A nanobody on the PTB domain of an engulfment adapter

The target here is PTB domain-containing engulfment adapter protein 1-like, from the lamiids, a group of flowering plants; the sequence used may be just one domain of it. The binder is a nanobody, a single antibody domain that reaches its target mostly through three loops, CDR1, CDR2 and CDR3. Structures and binding effects alike are computed, not measured: presumably reasonable guesses, but guesses.

Target sequence: MISSCVLGNAAKSIVGTRRDEVYVAAVPLRATKGPAQLLMSTAYSFNLWDLQHFMVIINPNSSSLPSQALVYDFQPQDPESIAVAVAALSGRNVPGVVRMRTLKKLPTRKCWFAGYSKSDAIDAANKFNKGWETDLRIKHHDCRNYANGLVEYLTGTKAVLEHLRSSSVGKN
Starting nanobody: EVQLVESGGGLVQAGGSLGLSCSASGLTEEPAITGWYRQAPGKQREFVARILSGGGTSYADTVKGRFTISRDNAKNTVYLQMNSLKPEDTAVYYCSSYTSNGKEYWGQGTLVTVSS

Co-folded model of the target and the binder:
Amino acid sequence: MISSCVLGNAAKSIVGTRRDEVYVAAVPLRATKGPAQLLMSTAYSFNLWDLQHFMVIINPNSSSLPSQALVYDFQPQDPESIAVAVAALSGRNVPGVVRMRTLKKLPTRKCWFAGYSKSDAIDAANKFNKGWETDLRIKHHDCRNYANGLVEYLTGTKAVLEHLRSSSVGKN
Amino acid sequence: EVQLVESGGGLVQAGGSLGLSCSASGLTEEPAITGWYRQAPGKQREFVARILSGGGTSYADTVKGRFTISRDNAKNTVYLQMNSLKPEDTAVYYCSSYTSNGKEYWGQGTLVTVSS
């Protein structure tokens, strides 16, 4: 069972691990404008797992102050284009981009601990990203495939999103 | 076109100090990560220090406590202050930058030689 960022993070810190932590987070899919934004907002409001944007968070262990996390995700390169949005939702390949940004604190909701990286997670993620195909195709090569792939590369845990989905619906 | 230029390398005796700088030009967006790596003759390039866009820093264990990375956003410049230098710190030091859109840039390197 992959624990929440709040509870899991506290427990992992007490165990005294010295390794970089890896998390998965979900946020509403965003399109800057147009019908894709309306669709994503609606899907998020109904908690439709397949229509959420997933990203990977690295919380580096080896820091001086201030400590920061990094967020990695994969999304369309031109999210404001209506033509790109229509093509992506129709199942066509569109240009994608791997993105990275800093985060001052871990999210408290829709964030799950995925494991520890066996090596410097930032360098490993950078290497993974160099080999990542940037053509994006919803359901075949999208943000979910990226999150699963990067988590496996960093931690060895396979199919993390599928495990989270099973846990969230109360599996027996 | 994005360019990273390192400066400040040179010869210094053991126990001494040296400051490196990395100036960036042509950036259209703030880098998420800027870092220093080094490569000694016959060895693989290794991580030295990095600074995140929000100011968080991290260091390789071999330099922790002796090296300090910092940034001057007004000058688009990242610094590496190296104190208590040892002969094993001798290497070509490279600056790298990784932008939020997944692009990686490297400088050409600056040689640091630490004599005993």

Residues are numbered straight along each chain, not by an antibody scheme. In the starting design, CDR2 carries much of the interface. Its Arg50 forms salt bridges with the target's Asp120 and Asp123 and lies against Ile122, while Leu52 and the backbone of Gly55 meet Gln68 and Ser53 hydrogen-bonds Thr102. From CDR1, Ile33 sits against the target's Leu70 and Met100. From CDR3, Tyr98 covers Met100 and Asn126, Ser100 pairs backbone to backbone with Met100, and Glu104 forms a salt bridge with Lys130. Tyr37, in the framework, hydrogen-bonds Asp123. Each design below edits the best one so far, called the parent.

The first design pairs I33S in CDR1 with G54R in CDR2. Of the two, the parent is predicted to be the better binder, by a large margin. In the parent, Ile33 rests on the target's Leu70 and Met100, while Gly54 only grazes Gln68. The model can't place the variant reliably, so there are no new contacts to read. Serine is small and polar, a poor stand-in for isoleucine against two greasy residues, which may be part of the problem. The arginine arrived alongside it, so the blame can't be divided.

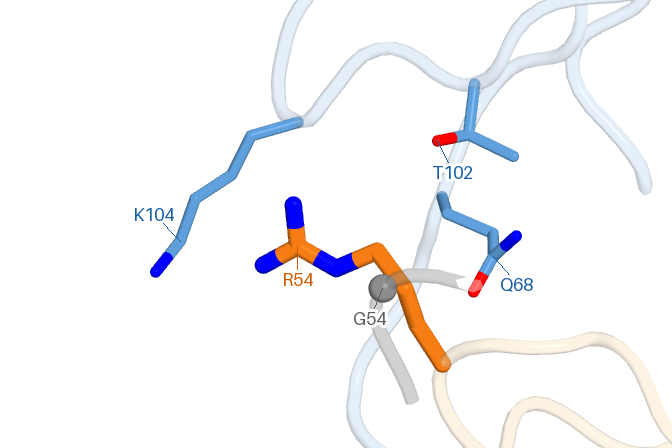
G54R in close-up, with the old side chain gray, the new one orange and the target's Gln68, Thr102 and Lys104 blue. Dashes in these pictures mark polar contacts in a single prediction; a bond that most other predictions lack is treated as absent in the text.

Next come two CDR2 edits, R50D and T57H, on the same parent. Binding to the target is predicted to be far weaker than the parent's. Arg50 is the residue that bridges to the target's Asp120 and Asp123; Thr57 brushes Ser62, Ser63 and Ser64. With the edits in, the modelled complex has no dependable arrangement. Aspartate puts a negative charge where the target already has two, and that repulsion is a likely contributor. What the histidine does on its own stays unknown.

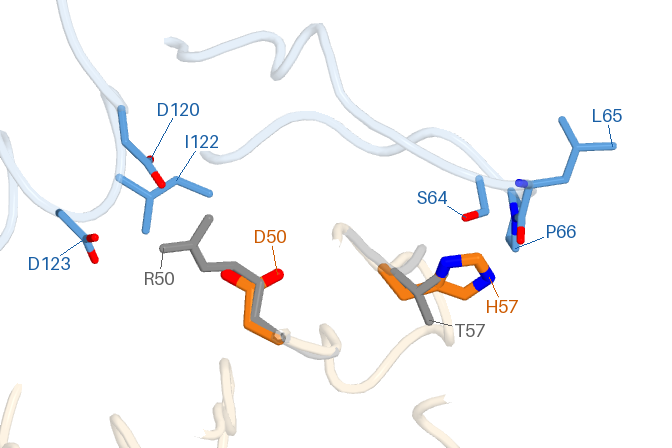
R50D and T57H laid onto the earlier design's pose, near the target's Ser64, Leu65, Pro66, Asp120, Ile122 and Asp123.

G56S is a single edit, again in CDR2. Here's my read: probably a gain in affinity, if the prediction holds. Gly56 had only light contact with the target's Pro66 and Gln68. Ser56 hydrogen-bonds Ser62, sits against Gln68 and also bonds to Gln68 through its own backbone. Glycine has no side chain to offer, so the added hydroxyl is a plausible source of the improvement. This design becomes the parent.

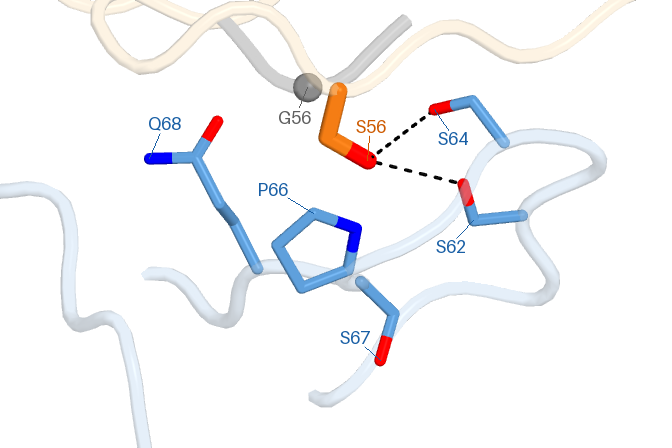
G56S in close-up, with the target's Ser62, Ser64, Pro66, Ser67 and Gln68.

The new parent now takes A32V in CDR1 and N101Y in CDR3. Relative to the parent, the pair is predicted to favor complex formation with the target, and strongly. Val32 stays against the target's Met100, as Ala32 did, with a somewhat larger hydrophobic side chain. The bigger change in contacts is at 101, where Asn101 had little more than a glancing touch on Val97 and Val98, and Tyr101 lies against Val97 and Arg99. A broad aromatic ring can cover more of that strand, which may help, but nothing here separates the two edits. Both are carried forward.

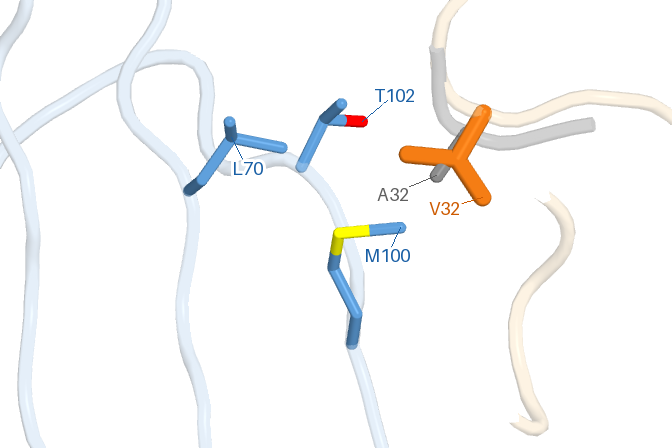
A32V in close-up, with the target's Leu70, Met100 and Thr102.

V32L takes the same CDR1 position one step larger, and S100Y comes with it in CDR3. Versus the parent, this variant is probably the weaker binder, by a plain margin in the prediction. Yet its contact list grows. Leu32 reaches the target's Leu70, Arg101 and Thr102 as well as Met100. Tyr100 keeps the backbone pairing with Met100 and adds a hydrogen bond to Arg99. Elsewhere, Ser53 loses its hydrogen bond to Thr102 and Ser56 its contact with Ser67. Perhaps the bulkier side chains disturb CDR2, but the contacts alone don't settle it. The parent stays.

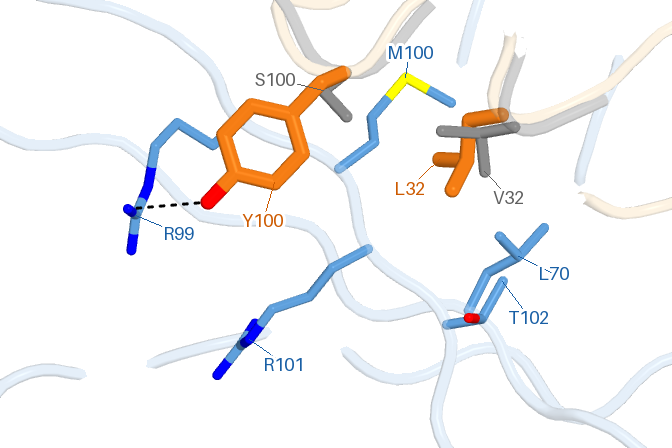
V32L and S100Y in close-up, with the target's Leu70, Arg99, Met100, Arg101 and Thr102.

Three edits go in together next: R50S and L52I in CDR2, and S100D in CDR3. Computed against the parent, the outcome is strongly negative for binding. The parent's Arg50 holds the target's Asp120 and Asp123, Leu52 lies on Gln68 and Leu70, and Ser100 pairs with the backbone of Met100. The variant's position on the target is too uncertain to say what replaces them. Serine has no charge to answer the two aspartates, a reasonable suspect, though the other two edits may share the damage. The parent is unchanged.

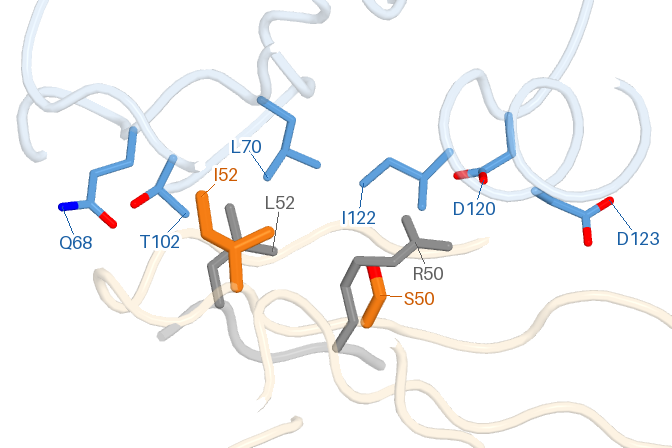
R50S and L52I in close-up, with the target's Gln68, Leu70, Thr102, Asp120, Ile122 and Asp123.

I33V returns to the CDR1 isoleucine, this time with G55A in CDR2. Of the two, neither the parent nor the variant is predicted to be the better binder. Val33 still lies on the target's Leu70 and Met100, and Ala55 still hydrogen-bonds Gln68 through its backbone. Ser56 even picks up a hydrogen bond to Ser64. Valine is slightly smaller than isoleucine but just as hydrophobic, which fits the flat result. With no gain to keep, the parent remains as it was.

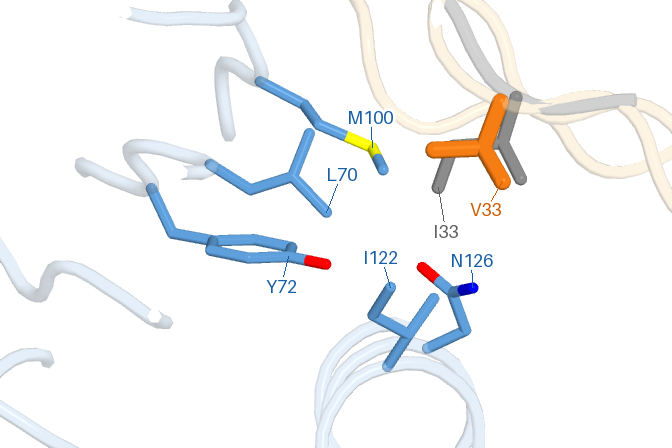
I33V in close-up, with the target's Leu70, Tyr72, Met100, Ile122 and Asn126.

Three CDR2 edits follow: R50N, S53Y and Y59L. The variant is predicted to bind the target far less strongly than the parent. The parent's Arg50 makes its two salt bridges, Ser53 hydrogen-bonds the target's Thr102, and Tyr59 rests against Ser63. None of these can be followed into the variant, whose modelled placement isn't trustworthy. Asparagine is polar but neutral, so it can't form a salt bridge with Asp120 or Asp123, and that probably hurts. The tyrosine and leucine edits can't be cleared or convicted from this result. The parent holds.

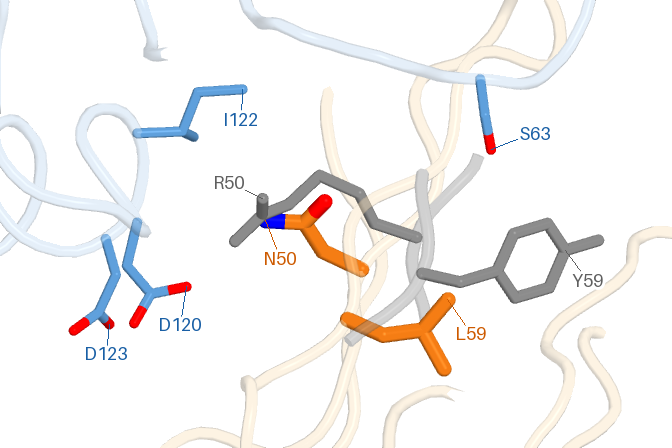
R50N and Y59L in close-up, with the target's Ser63, Asp120, Ile122 and Asp123.

S56D tests the CDR2 serine by itself. My read is a probable loss in affinity, plain rather than drastic, going by the prediction. Asp56 keeps its place against the target's Ser67 and Gln68 and its backbone hydrogen bond to Gln68. Its side chain gives up Ser62 and bonds to the backbone of Gln68 instead. One hydrogen bond is traded for another, so the count doesn't explain the drop; the cost of burying a negative charge might. Serine stays at 56.

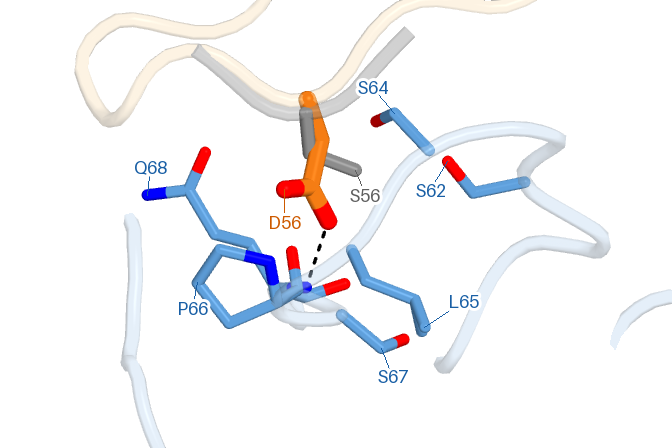
S56D in close-up, with the target's Ser62, Ser64, Leu65, Pro66, Ser67 and Gln68.

S53Y appears again, now paired with Y98W in CDR3. Relative to the parent, the pair seems to leave complex formation with the target unaffected, as far as the model can tell. Tyr53 loses the hydrogen bond to the target's Thr102 and skims past Gln68 and Thr102. Trp98 keeps Asn126 but no longer meets Met100. Contacts are lost without a predicted penalty, and nothing in the interface shows what makes up for them. The parent is kept.

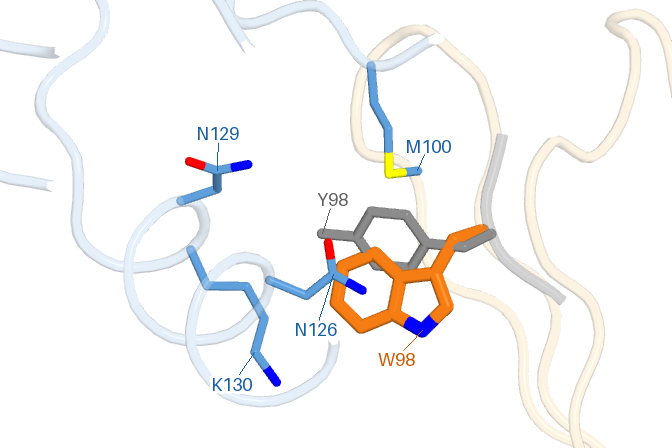
Y98W in close-up, with the target's Met100, Asn126, Asn129 and Lys130.

I33M and G54Y put larger side chains at one CDR1 and one CDR2 position. Versus the parent, the variant is probably a much weaker binder by this prediction. Met33 holds on to the target's Met100 and gains Ile122 but leaves Leu70. Tyr54 keeps the backbone hydrogen bond that Gly54 makes to Gln68 and spreads over Gln68, Thr102 and Lys104. Ser56 loses Ser67. So large a drop isn't explained by these contacts, though crowding from the added bulk is possible. The parent stands.

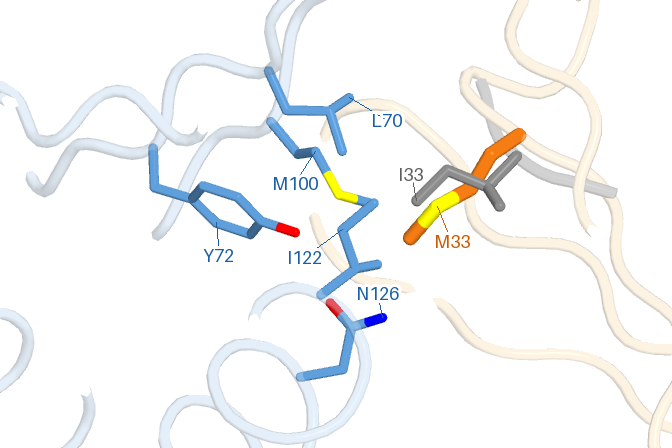
I33M in close-up, with the target's Leu70, Tyr72, Met100, Ile122 and Asn126.

The next design combines Y59H in CDR2 with Y98R and G102T in CDR3. Computed against the parent, the outcome is positive for binding, a plain gain. His59 hydrogen-bonds the target's Ser63 through both backbone and side chain, where Tyr59 only lay against it. Arg98 gives up Met100 but keeps Asn126, forms a salt bridge with Asp123 and hydrogen-bonds the backbone of Ile122. Thr102 adds only faint contacts where Gly102 had none. Nearby, Ser58 gains a hydrogen bond to the backbone of Asn61, and Glu104 one to Asn126. A positive charge suits this acidic corner, but the three edits share the credit. All three join the parent.

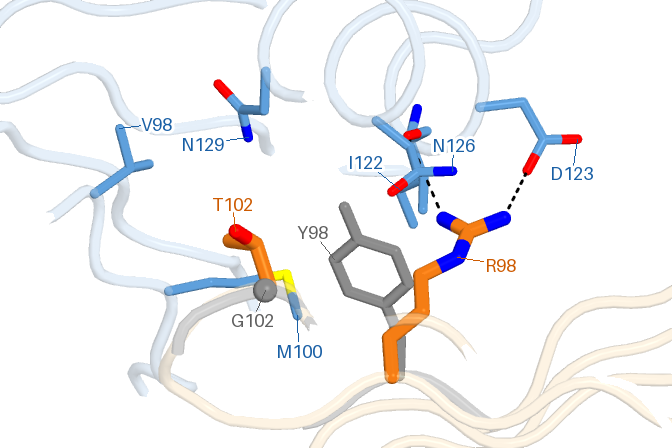
Y98R and G102T in close-up, with the target's Val98, Met100, Ile122, Asp123, Asn126 and Asn129.

H59G and R98S then strip back two of those positions while Thr102 stays. Of the two, neither is predicted to be the better binder. That is surprising on paper. Gly59 merely grazes the target's Ser63, and Ser98 has only slight contact with Met100 and Asn126, so the salt bridge to Asp123 is gone. Ser56 also loses Ser67, and Ser58 its bond to Asn61. The contacts don't explain the flat result, but they suggest that His59 and Arg98 may matter less than they appear to. The parent keeps both.

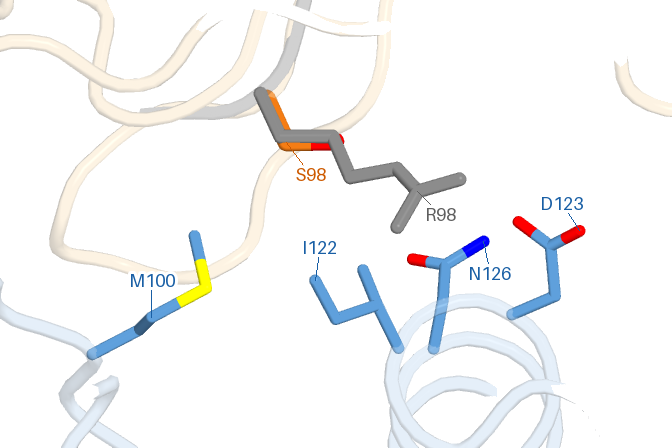
R98S in close-up, with the target's Met100, Ile122, Asp123 and Asn126.

R50M, G54L and H59Y all fall in CDR2. The variant is predicted to bind the target far less strongly than the parent. Arg50 holds the target's Asp120 and Asp123, Gly54 hydrogen-bonds Gln68 through its backbone, and His59 bonds to Ser63. The model offers no settled pose for the edited version, so the fate of these contacts is unknown. Methionine is long and greasy but uncharged, so it could cover Ile122 yet not answer the aspartates. That is a likely weakness, with the other two edits still unresolved. The parent carries on.

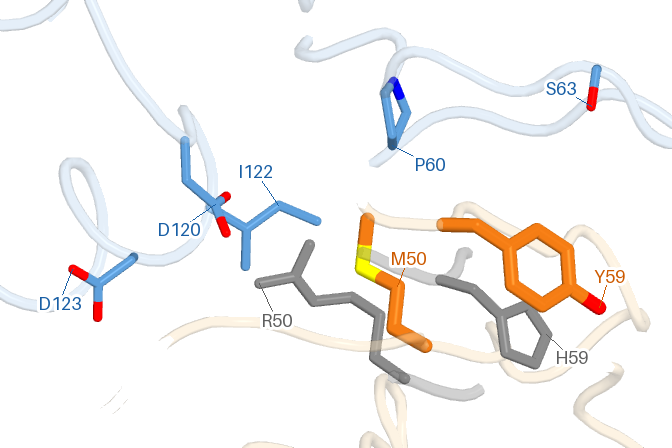
R50M and H59Y in close-up, with the target's Pro60, Ser63, Asp120, Ile122 and Asp123.

L52F in CDR2 joins T102P in CDR3. My read is a probable loss in affinity, and a large one in the prediction. Phe52 touches more of the target than Leu52 did, adding Pro60 and Ile122 to Gln68 and Leu70. Pro102 lies on Val98, and Ile33 gains Ile122. Against that, Ser56 loses its hydrogen bond to Ser62, and Arg98 its bond to the backbone of Ile122. Those losses may contribute, as may proline's rigidity in the loop, but the contacts don't show which edit matters more. The parent is retained.

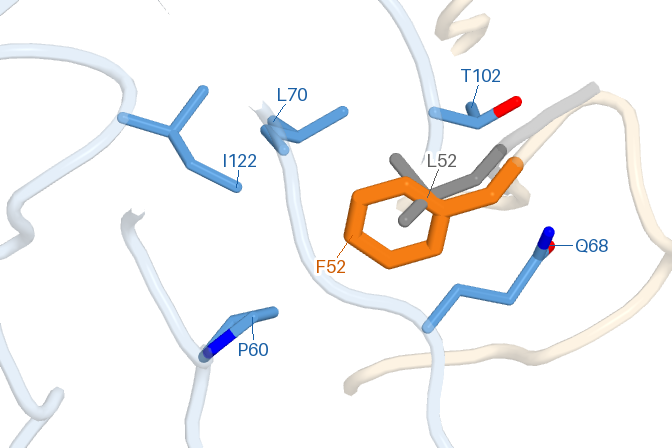
L52F in close-up, with the target's Pro60, Gln68, Leu70, Thr102 and Ile122.

The best design overall is therefore the one that took in Y59H, Y98R and G102T, on top of G56S, A32V and N101Y. It is predicted to bind far better than the starting nanobody.

Final nanobody: EVQLVESGGGLVQAGGSLGLSCSASGLTEEPVITGWYRQAPGKQREFVARILSGGSTSHADTVKGRFTISRDNAKNTVYLQMNSLKPEDTAVYYCSSRTSYTKEYWGQGTLVTVSS

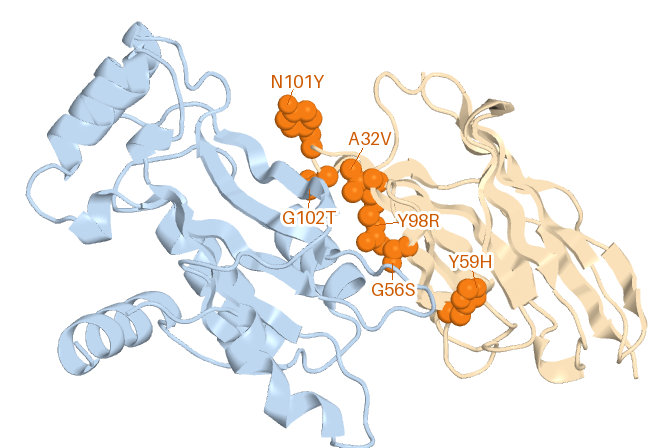
The whole final complex, with the target pale blue, the binder pale orange and the side chains that differ from the start shown as orange spheres.

What does this target want from a binder? The predictions favor a positive charge facing Asp120 and Asp123. Arg50 fills that role, and every design that replaced it, with aspartate, serine, asparagine or methionine, fell far behind, though always with other edits present. Arg98 adds a second positive charge near Asp123, but that one looks optional.

Against Leu70 and Met100, they favor a medium-sized hydrophobic residue at 33: isoleucine or valine. Serine and methionine appeared there only in much weaker designs, each beside an edit at Gly54. Leucine at 52 and valine at 32 are the safe choices, since the replacements tried in their place came with losses, again in company.

Along the loop from Ser62 to Gln68, a small hydroxyl at 56 is the clearest lesson, because serine beat both glycine and aspartate in single edits. Gly54 is best left alone: arginine, tyrosine and leucine there all came with large losses. On the strand, Tyr101 over Val97 and Arg99 is worth keeping, as is Ser100 with its backbone pairing to Met100. Positions 59 and 98 look more forgiving.

The things to avoid are acidic residues facing the two aspartates, bulk at 54, and the assumption that more contacts mean tighter binding. Several designs here gained contacts and were still predicted to be worse.